Residue replacements in a nanobody designed against a cellobiose-specific PTS IIB component

The target was the IIB component of the cellobiose-specific PTS system from Thomasclavelia ramosa: MDKIQQIIPKYKRKGFSKMKKIVLLWDTEIPSDFFVEKLIEESEKGSVKCEIQAYSIAEALENRIDADVVLLSPLICFEQIKIERLVRCPVDIIGIGAYALFDVKAILLKAFDAMRKKRI

The starting nanobody, numbered sequentially along its chain, was: QVQLQESGGGLVQAGGSLRLSCAASGRTSRIAAYGWFRQAPGKEREFVAAIRSSSGKTKYVDSVKGRFTISRDNSKNTVYLEMNSLKPEDTAVYYCGAQLWYTVELHREEKYDYWGQGTQVTVSS

Predicted starting complex, target first:
Amino acid sequence: MDKIQQIIPKYKRKGFSKMKKIVLLWDTEIPSDFFVEKLIEESEKGSVKCEIQAYSIAEALENRIDADVVLLSPLICFEQIKIERLVRCPVDIIGIGAYALFDVKAILLKAFDAMRKKRI
Amino acid sequence: QVQLQESGGGLVQAGGSLRLSCAASGRTSRIAAYGWFRQAPGKEREFVAAIRSSSGKTKYVDSVKGRFTISRDNSKNTVYLEMNSLKPEDTAVYYCGAQLWYTVELHREEKYDYWGQGTQVTVSS
């Protein structure tokens, strides 16, 4: 069974059927729209409803972040505390391996694992 | 912080063609997708077509497939709807919308964060 599908039943059963908002933050090299679209396609395979935005850390500091989880590129991991002060949702860091290989499954798992652990 | 302005509507005979434009301005770099919707008198707004900003992947409602083409000009932040073989049933106000979030639900009106004012298309028999 797909790791994403193993997690998805828990979210559905516990009222996690709502559309989840995922924000990805990069330094200056924002991930391509194609990469973000692959993340969305992967979530659909697991029958999980999510919405994704990806933008620079600079944009995040100038705008309010409306998300259920924020994932940082490993290249800006030192910004984690700063972002945690700006949001009420979990903030986690994409693993270097998943980042380097553009492993969309691993990135989605990181997002849902972070939401499961809860920030509070 | 996104403004959308439709143009190109008008009166056309059945079987004719029309090209709608949607000019986007403001913080357009964060737009994930654009959509065209339409609303006929007494009916709810319905999905027509959508295009993802960067990949250019498209989605159409079945009733317009083969007749309508959505396209985008990256250099002008403009989205087009080329409507061919128009029918009286295509008569409606056409609205351009923009999504800020990437989603598979390109057809869902509630997933669009910004809307234009609409442009009237009337197809006479």

All structures and binding outcomes here were computed predictions, with no affinity measurements behind them.

Round 1 changed the binder's Leu100 to Phe and Arg108 to Glu, both in CDR3. Leu100 had made a backbone hydrogen bond to target Gln53, while Arg108 had no stable contact. Predicted affinity rose, and the variant became the current lead. Phe100 kept the bond and packed against target Gln53 and Tyr55, and binder Arg30 shifted from that tyrosine to the target's Ala54 backbone. Since Glu108 remained unengaged, the ring's broader surface was the likelier cause.

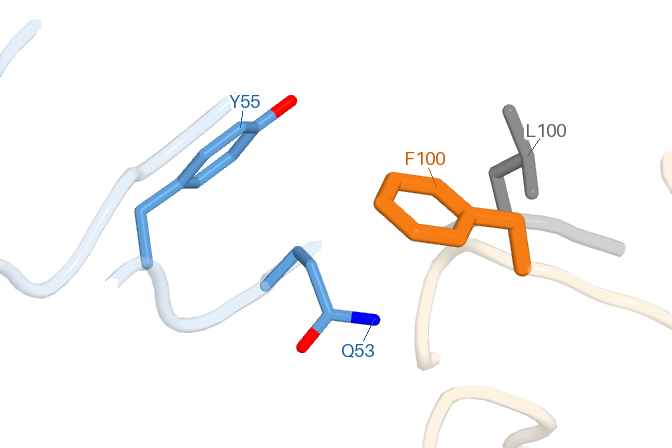
Leu100 to Phe beside target Gln53 and Tyr55, with the old side chain gray, the new one orange and target residues blue. These views use one predicted model apiece and draw its polar contacts as dashes; the description keeps to bonds found in a majority of the models.

Round 2 changed Arg30 to Ile in CDR1 and Arg52 to Phe in CDR2. Arg30 had bonded to the target's Ala54 backbone and formed a salt bridge with its Glu59; Arg52 had rested against target Glu37. Predicted affinity fell sharply, and no reliable complex emerged. Removing positive charges beside acidic residues probably contributed.

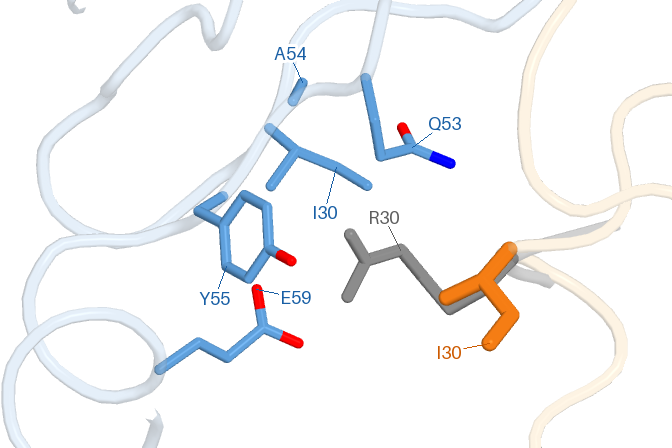
Arg30 to Ile, overlaid on the earlier pose, near target Ala54, Tyr55 and Glu59.

Round 3 paired Ser54 to Arg in CDR2 with Phe100 to Ile. Ser54 had touched target Asp33 and hydrogen-bonded with Phe34 and Glu37, while Phe100 lay against target Gln53 and Tyr55. The pair was predicted to weaken binding greatly. No dependable pose was found, leaving crowding at 54 and loss of the ring as possible causes.

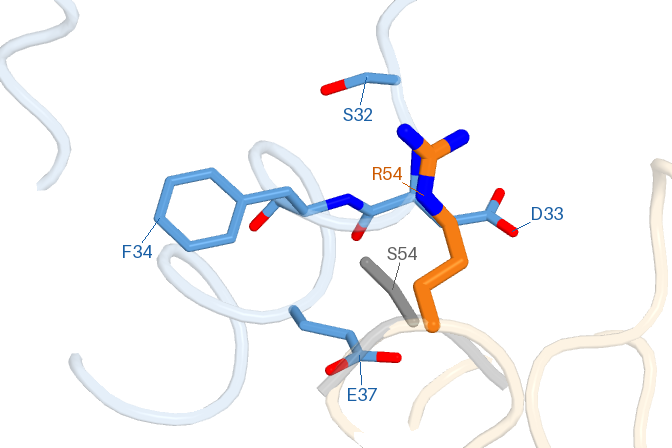
Ser54 to Arg, overlaid on the earlier pose, near target Asp33, Phe34 and Glu37.

Round 4 combined Ser54 to Arg, at that same site, with Tyr34 to Phe at a CDR1 position lacking stable contacts. Predicted affinity fell. Arg54 packed against target Asp33 and Phe34 and kept the backbone bond to Glu37, but the hydrogen bond to the target's Phe34 backbone disappeared. A small hydroxyl group may have fitted better, even in these acidic surroundings.

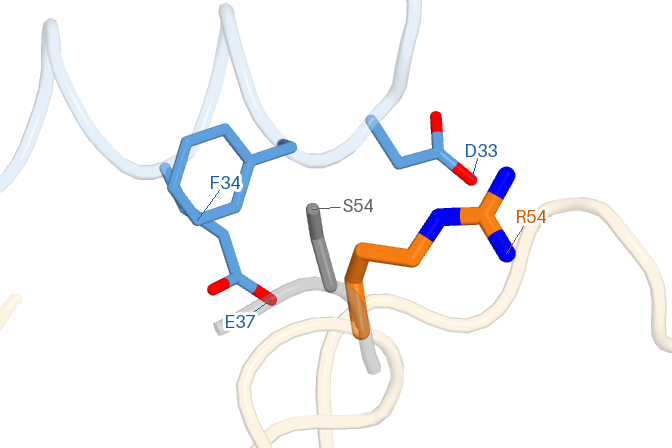
Ser54 to Arg beside target Asp33, Phe34 and Glu37.

Round 5 changed Tyr102 to Glu and Val104 to Lys in CDR3. Tyr102 had nestled among target Asp33, Val36, Glu37, Ile40, Ile52 and Gln53, hydrogen-bonding to Asp33 and pairing backbones with Ile52. Val104 had touched target Glu44. A steep fall in predicted affinity followed, with no trustworthy pose. A carboxylate probably suited this partly hydrophobic, acid-rimmed site poorly.

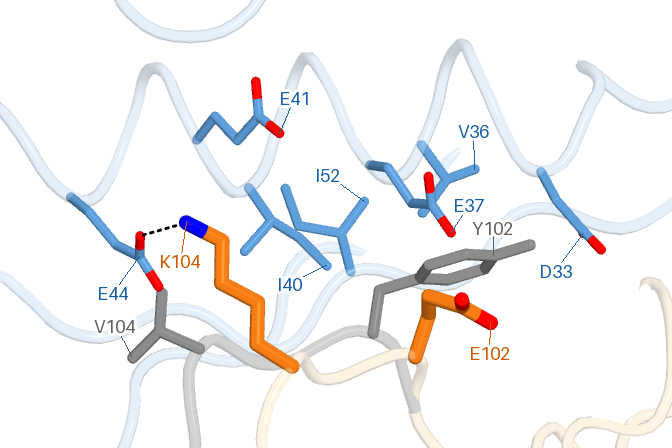
Tyr102 to Glu and Val104 to Lys, with target Asp33, Val36, Ile40, Glu44 and Ile52.

Round 6 joined Arg30 to Glu with Ser54 to Arg, altering the partners of target Ala54 and Glu59 and of target Asp33, Phe34 and Glu37, respectively. Predicted affinity fell far below the current lead's. The complex could not be placed reliably; repulsion between the new glutamate and target Glu59 may have compounded a poor fit at 54.

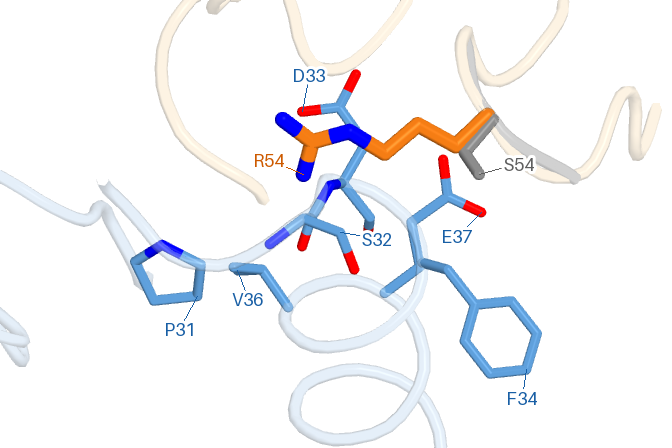
Ser54 to Arg, overlaid on the earlier pose, near target Pro31, Asp33, Phe34 and Glu37.

Round 7 changed Tyr102 to Phe and, also in CDR3, Lys111 to Arg. The tyrosine had hydrogen-bonded to target Asp33, and the lysine had formed a salt bridge with target Glu51. These replacements were predicted to strengthen binding and were carried forward. Phe102 lost the Asp33 bond but kept the packing and backbone pairing, suggesting that the hydroxyl was dispensable. Arg111 retained the bridge and also reached target Met19, which may have supplied the gain.

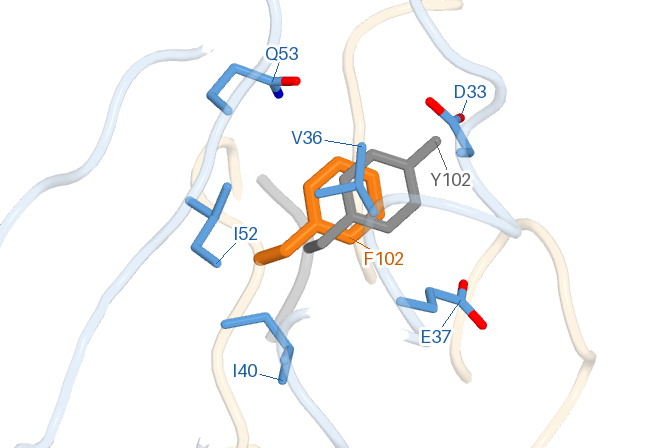
Tyr102 to Phe among target Asp33, Val36, Ile40 and Ile52.

Round 8 introduced Ser55 to Asp in CDR2 and Phe100 to Tyr. Ser55 had hydrogen-bonded to target Glu37, and Phe100 had packed against target Gln53 and Tyr55. Predicted affinity dropped steeply. Tyr100 preserved its contacts and added a hydrogen bond to target Tyr55, whereas Asp55 disengaged and neighboring binder Ser54 left target Asp33. Repulsion between Asp55 and target Glu37 was the more plausible explanation.

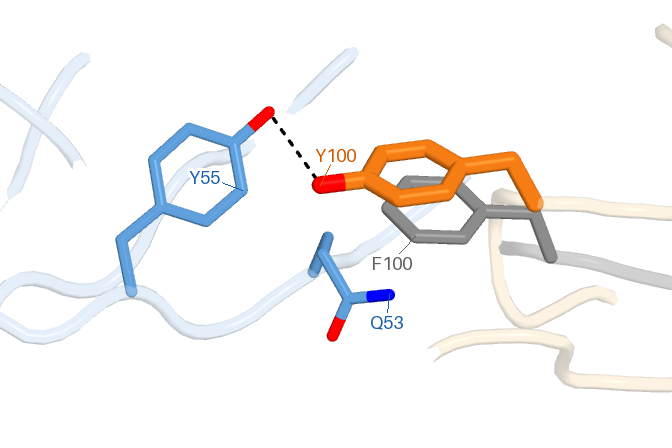
Phe100 to Tyr beside target Gln53 and Tyr55.

Round 9 changed Glu105 to Tyr and Leu106 to Glu in CDR3. Glu105 had formed a salt bridge with target Lys49; Leu106 had no lasting contact. Predicted affinity rose, making this variant the current lead. Tyr105 lay against target Met19 and Lys49, while Glu106 stayed free. In CDR2, Arg52 gained salt bridges to target Glu37 and Glu41, and Ser54 traded its backbone bond to Glu37 for a hydrogen bond to Asp33. Both the aromatic packing and these distant adjustments may have helped.

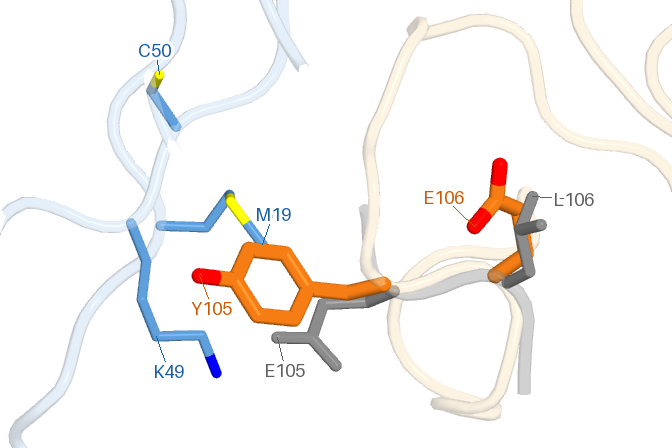
Glu105 to Tyr and Leu106 to Glu near target Met19, Lys49 and Cys50.

Round 10 made the CDR2 replacements Arg52 to Gly and Lys57 to Arg. Arg52 had bridged to target Glu37 and Glu41, and Lys57 to Glu41. The combination was predicted to weaken binding. Arg57 kept its bridge, but Gly52 made no stable contact, and binder Phe102 and Val104 lost touch with target Ile40 and Glu41, respectively. Losing Arg52 probably loosened the hold on this acidic helix.

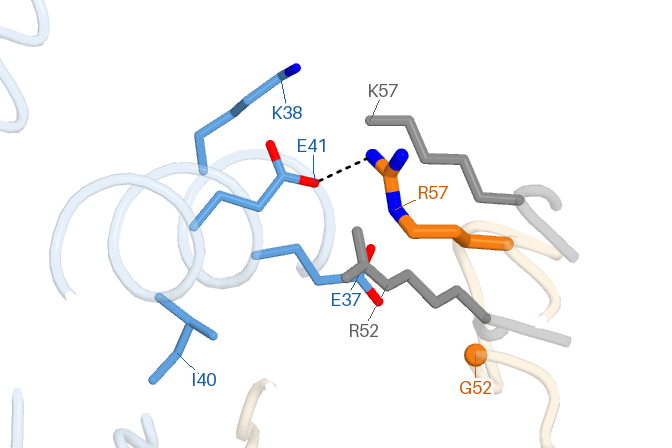
Arg52 to Gly and Lys57 to Arg near target Glu37, Ile40 and Glu41.

Round 11 changed Arg30 to Lys and Phe102 to Gln. Arg30 had engaged target Gln53, Ala54 and Glu59, while Phe102 filled the site around target Val36, Ile40 and Ile52. Predicted affinity fell markedly. Lys30 lost only the Gln53 bond. Gln102 kept the backbone pairing but packed against just Val36 and Ile40, suggesting that a flexible amide filled the site less well than a ring.

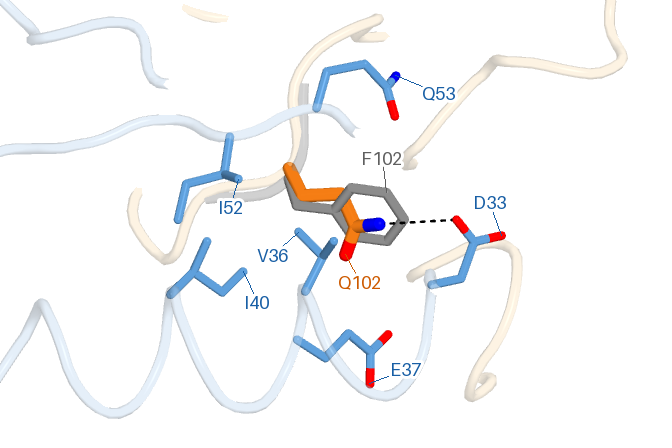
Phe102 to Gln among target Asp33, Val36, Ile40 and Ile52.

Round 12 paired Arg52 to Lys with Val104 to Phe. Arg52 had bridged to target Glu37 and Glu41, and Val104 had touched target Ile40, Glu41 and Glu44. The result was a large fall in predicted affinity, despite new contacts elsewhere in CDR3. Lys52 only grazed Glu37, and Phe104 lost Glu41. Charge alone apparently could not replace arginine's reach and broad guanidinium group, although the bulkier 104 may also have hurt.

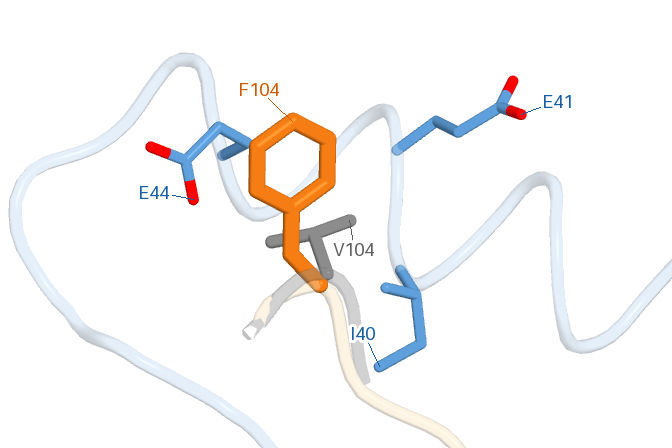
Val104 to Phe beside target Ile40, Glu41 and Glu44.

Round 13 changed Arg52 to Ser and Phe102 to Pro, at the positions that bridged to target Glu37 and Glu41 and paired backbones with target Ile52. Binding was predicted to weaken severely, and no credible pose remained. Serine cannot form salt bridges and proline lacks a backbone NH, so both anchors were probably compromised.

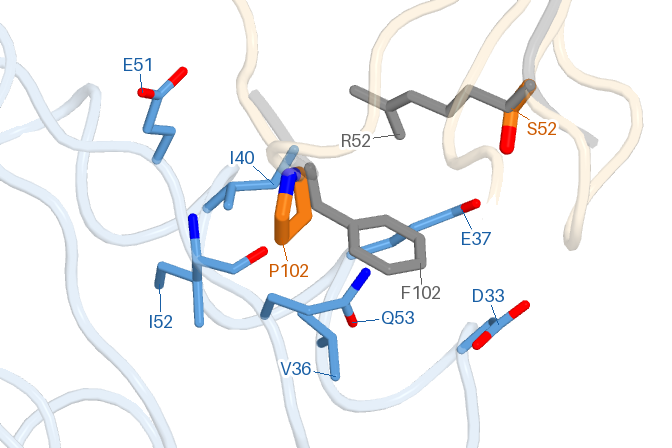
Phe102 to Pro and Arg52 to Ser, overlaid on the earlier pose, near target Glu37, Ile40 and Ile52.

Round 14 changed Phe102 to His and Arg111 to Trp. Phe102 had occupied the site lined by target Val36, Ile40 and Ile52, and Arg111 had contacted target Met19 and Glu51. Predicted affinity declined. His102 hydrogen-bonded to target Asp33 but lost Glu37, Ile40 and Gln53; Trp111 kept Met19 without the Glu51 bridge. Binder Glu108 also lost a bridge to target Lys49. Reduced packing and lost charge pairs could each have been responsible.

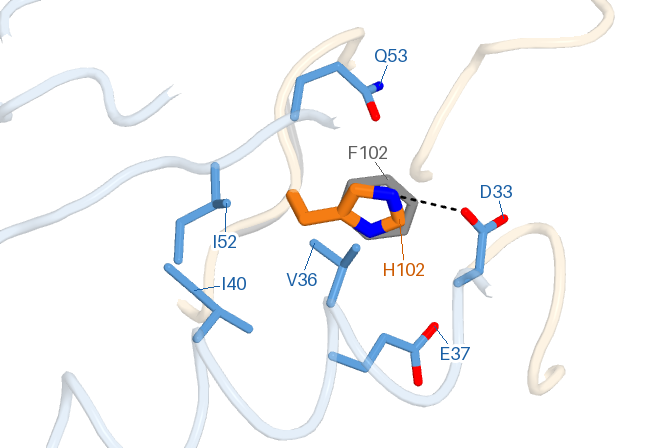
Phe102 to His among target Asp33, Val36, Ile40 and Ile52.

Round 15 changed Ser54 to Asp and, in CDR3, Thr103 to Val. Ser54 had hydrogen-bonded to target Asp33, while Thr103 only brushed target Met19, Ile40, Cys50 and Glu51. Predicted affinity fell heavily, leaving no reliable complex. Placing a carboxylate beside target Asp33 was the likelier problem.

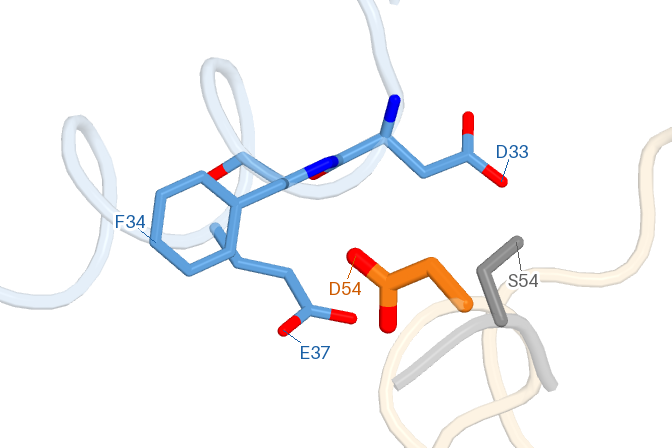
Ser54 to Asp, overlaid on the earlier pose, near target Asp33, Phe34 and Glu37.

The best design came from round 9 and carried Phe100, Phe102, Tyr105, Glu106, Glu108 and Arg111. Its interface was modelled with confidence, and its predicted affinity was far above that of the start. Its sequence was: QVQLQESGGGLVQAGGSLRLSCAASGRTSRIAAYGWFRQAPGKEREFVAAIRSSSGKTKYVDSVKGRFTISRDNSKNTVYLEMNSLKPEDTAVYYCGAQFWFTVYEHEEERYDYWGQGTQVTVSS

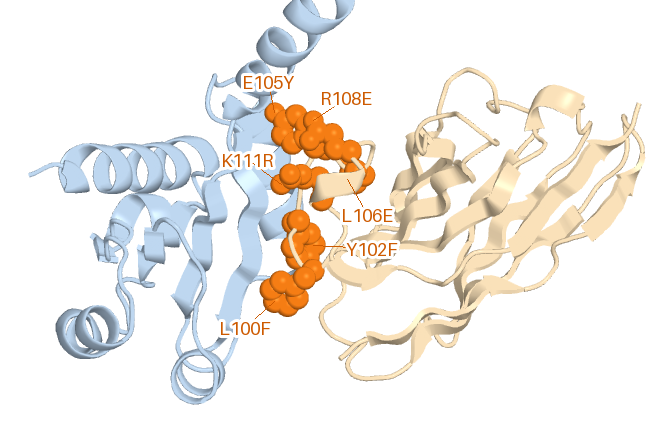
The final complex, with the target pale blue, the binder pale orange and side chains differing from the start as orange spheres.

Because replacements always came in pairs, individual preferences remained inferences. The predictions favored an aromatic CDR3: Phe100 against target Gln53 and Tyr55, the unvaried Trp101 against target Lys21, Val23 and Glu51 to Gln53, and Phe102 among target Val36, Ile40 and Ile52, its backbone paired with the latter. Compact Val104 lay along the target helix, and Tyr105 covered target Met19 and Lys49. Around this core, they favored positive side chains facing target glutamates, with Arg30 at Glu59, Arg52 at Glu37 and Glu41, Lys57 at Glu41 and Arg111 at Glu51, plus small serines at 54 and 55. They disfavored variants with acidic residues at binder positions 30, 54 or 55, arginine at 54, any tested substitute for Arg52, or glutamate, glutamine, histidine or proline at 102.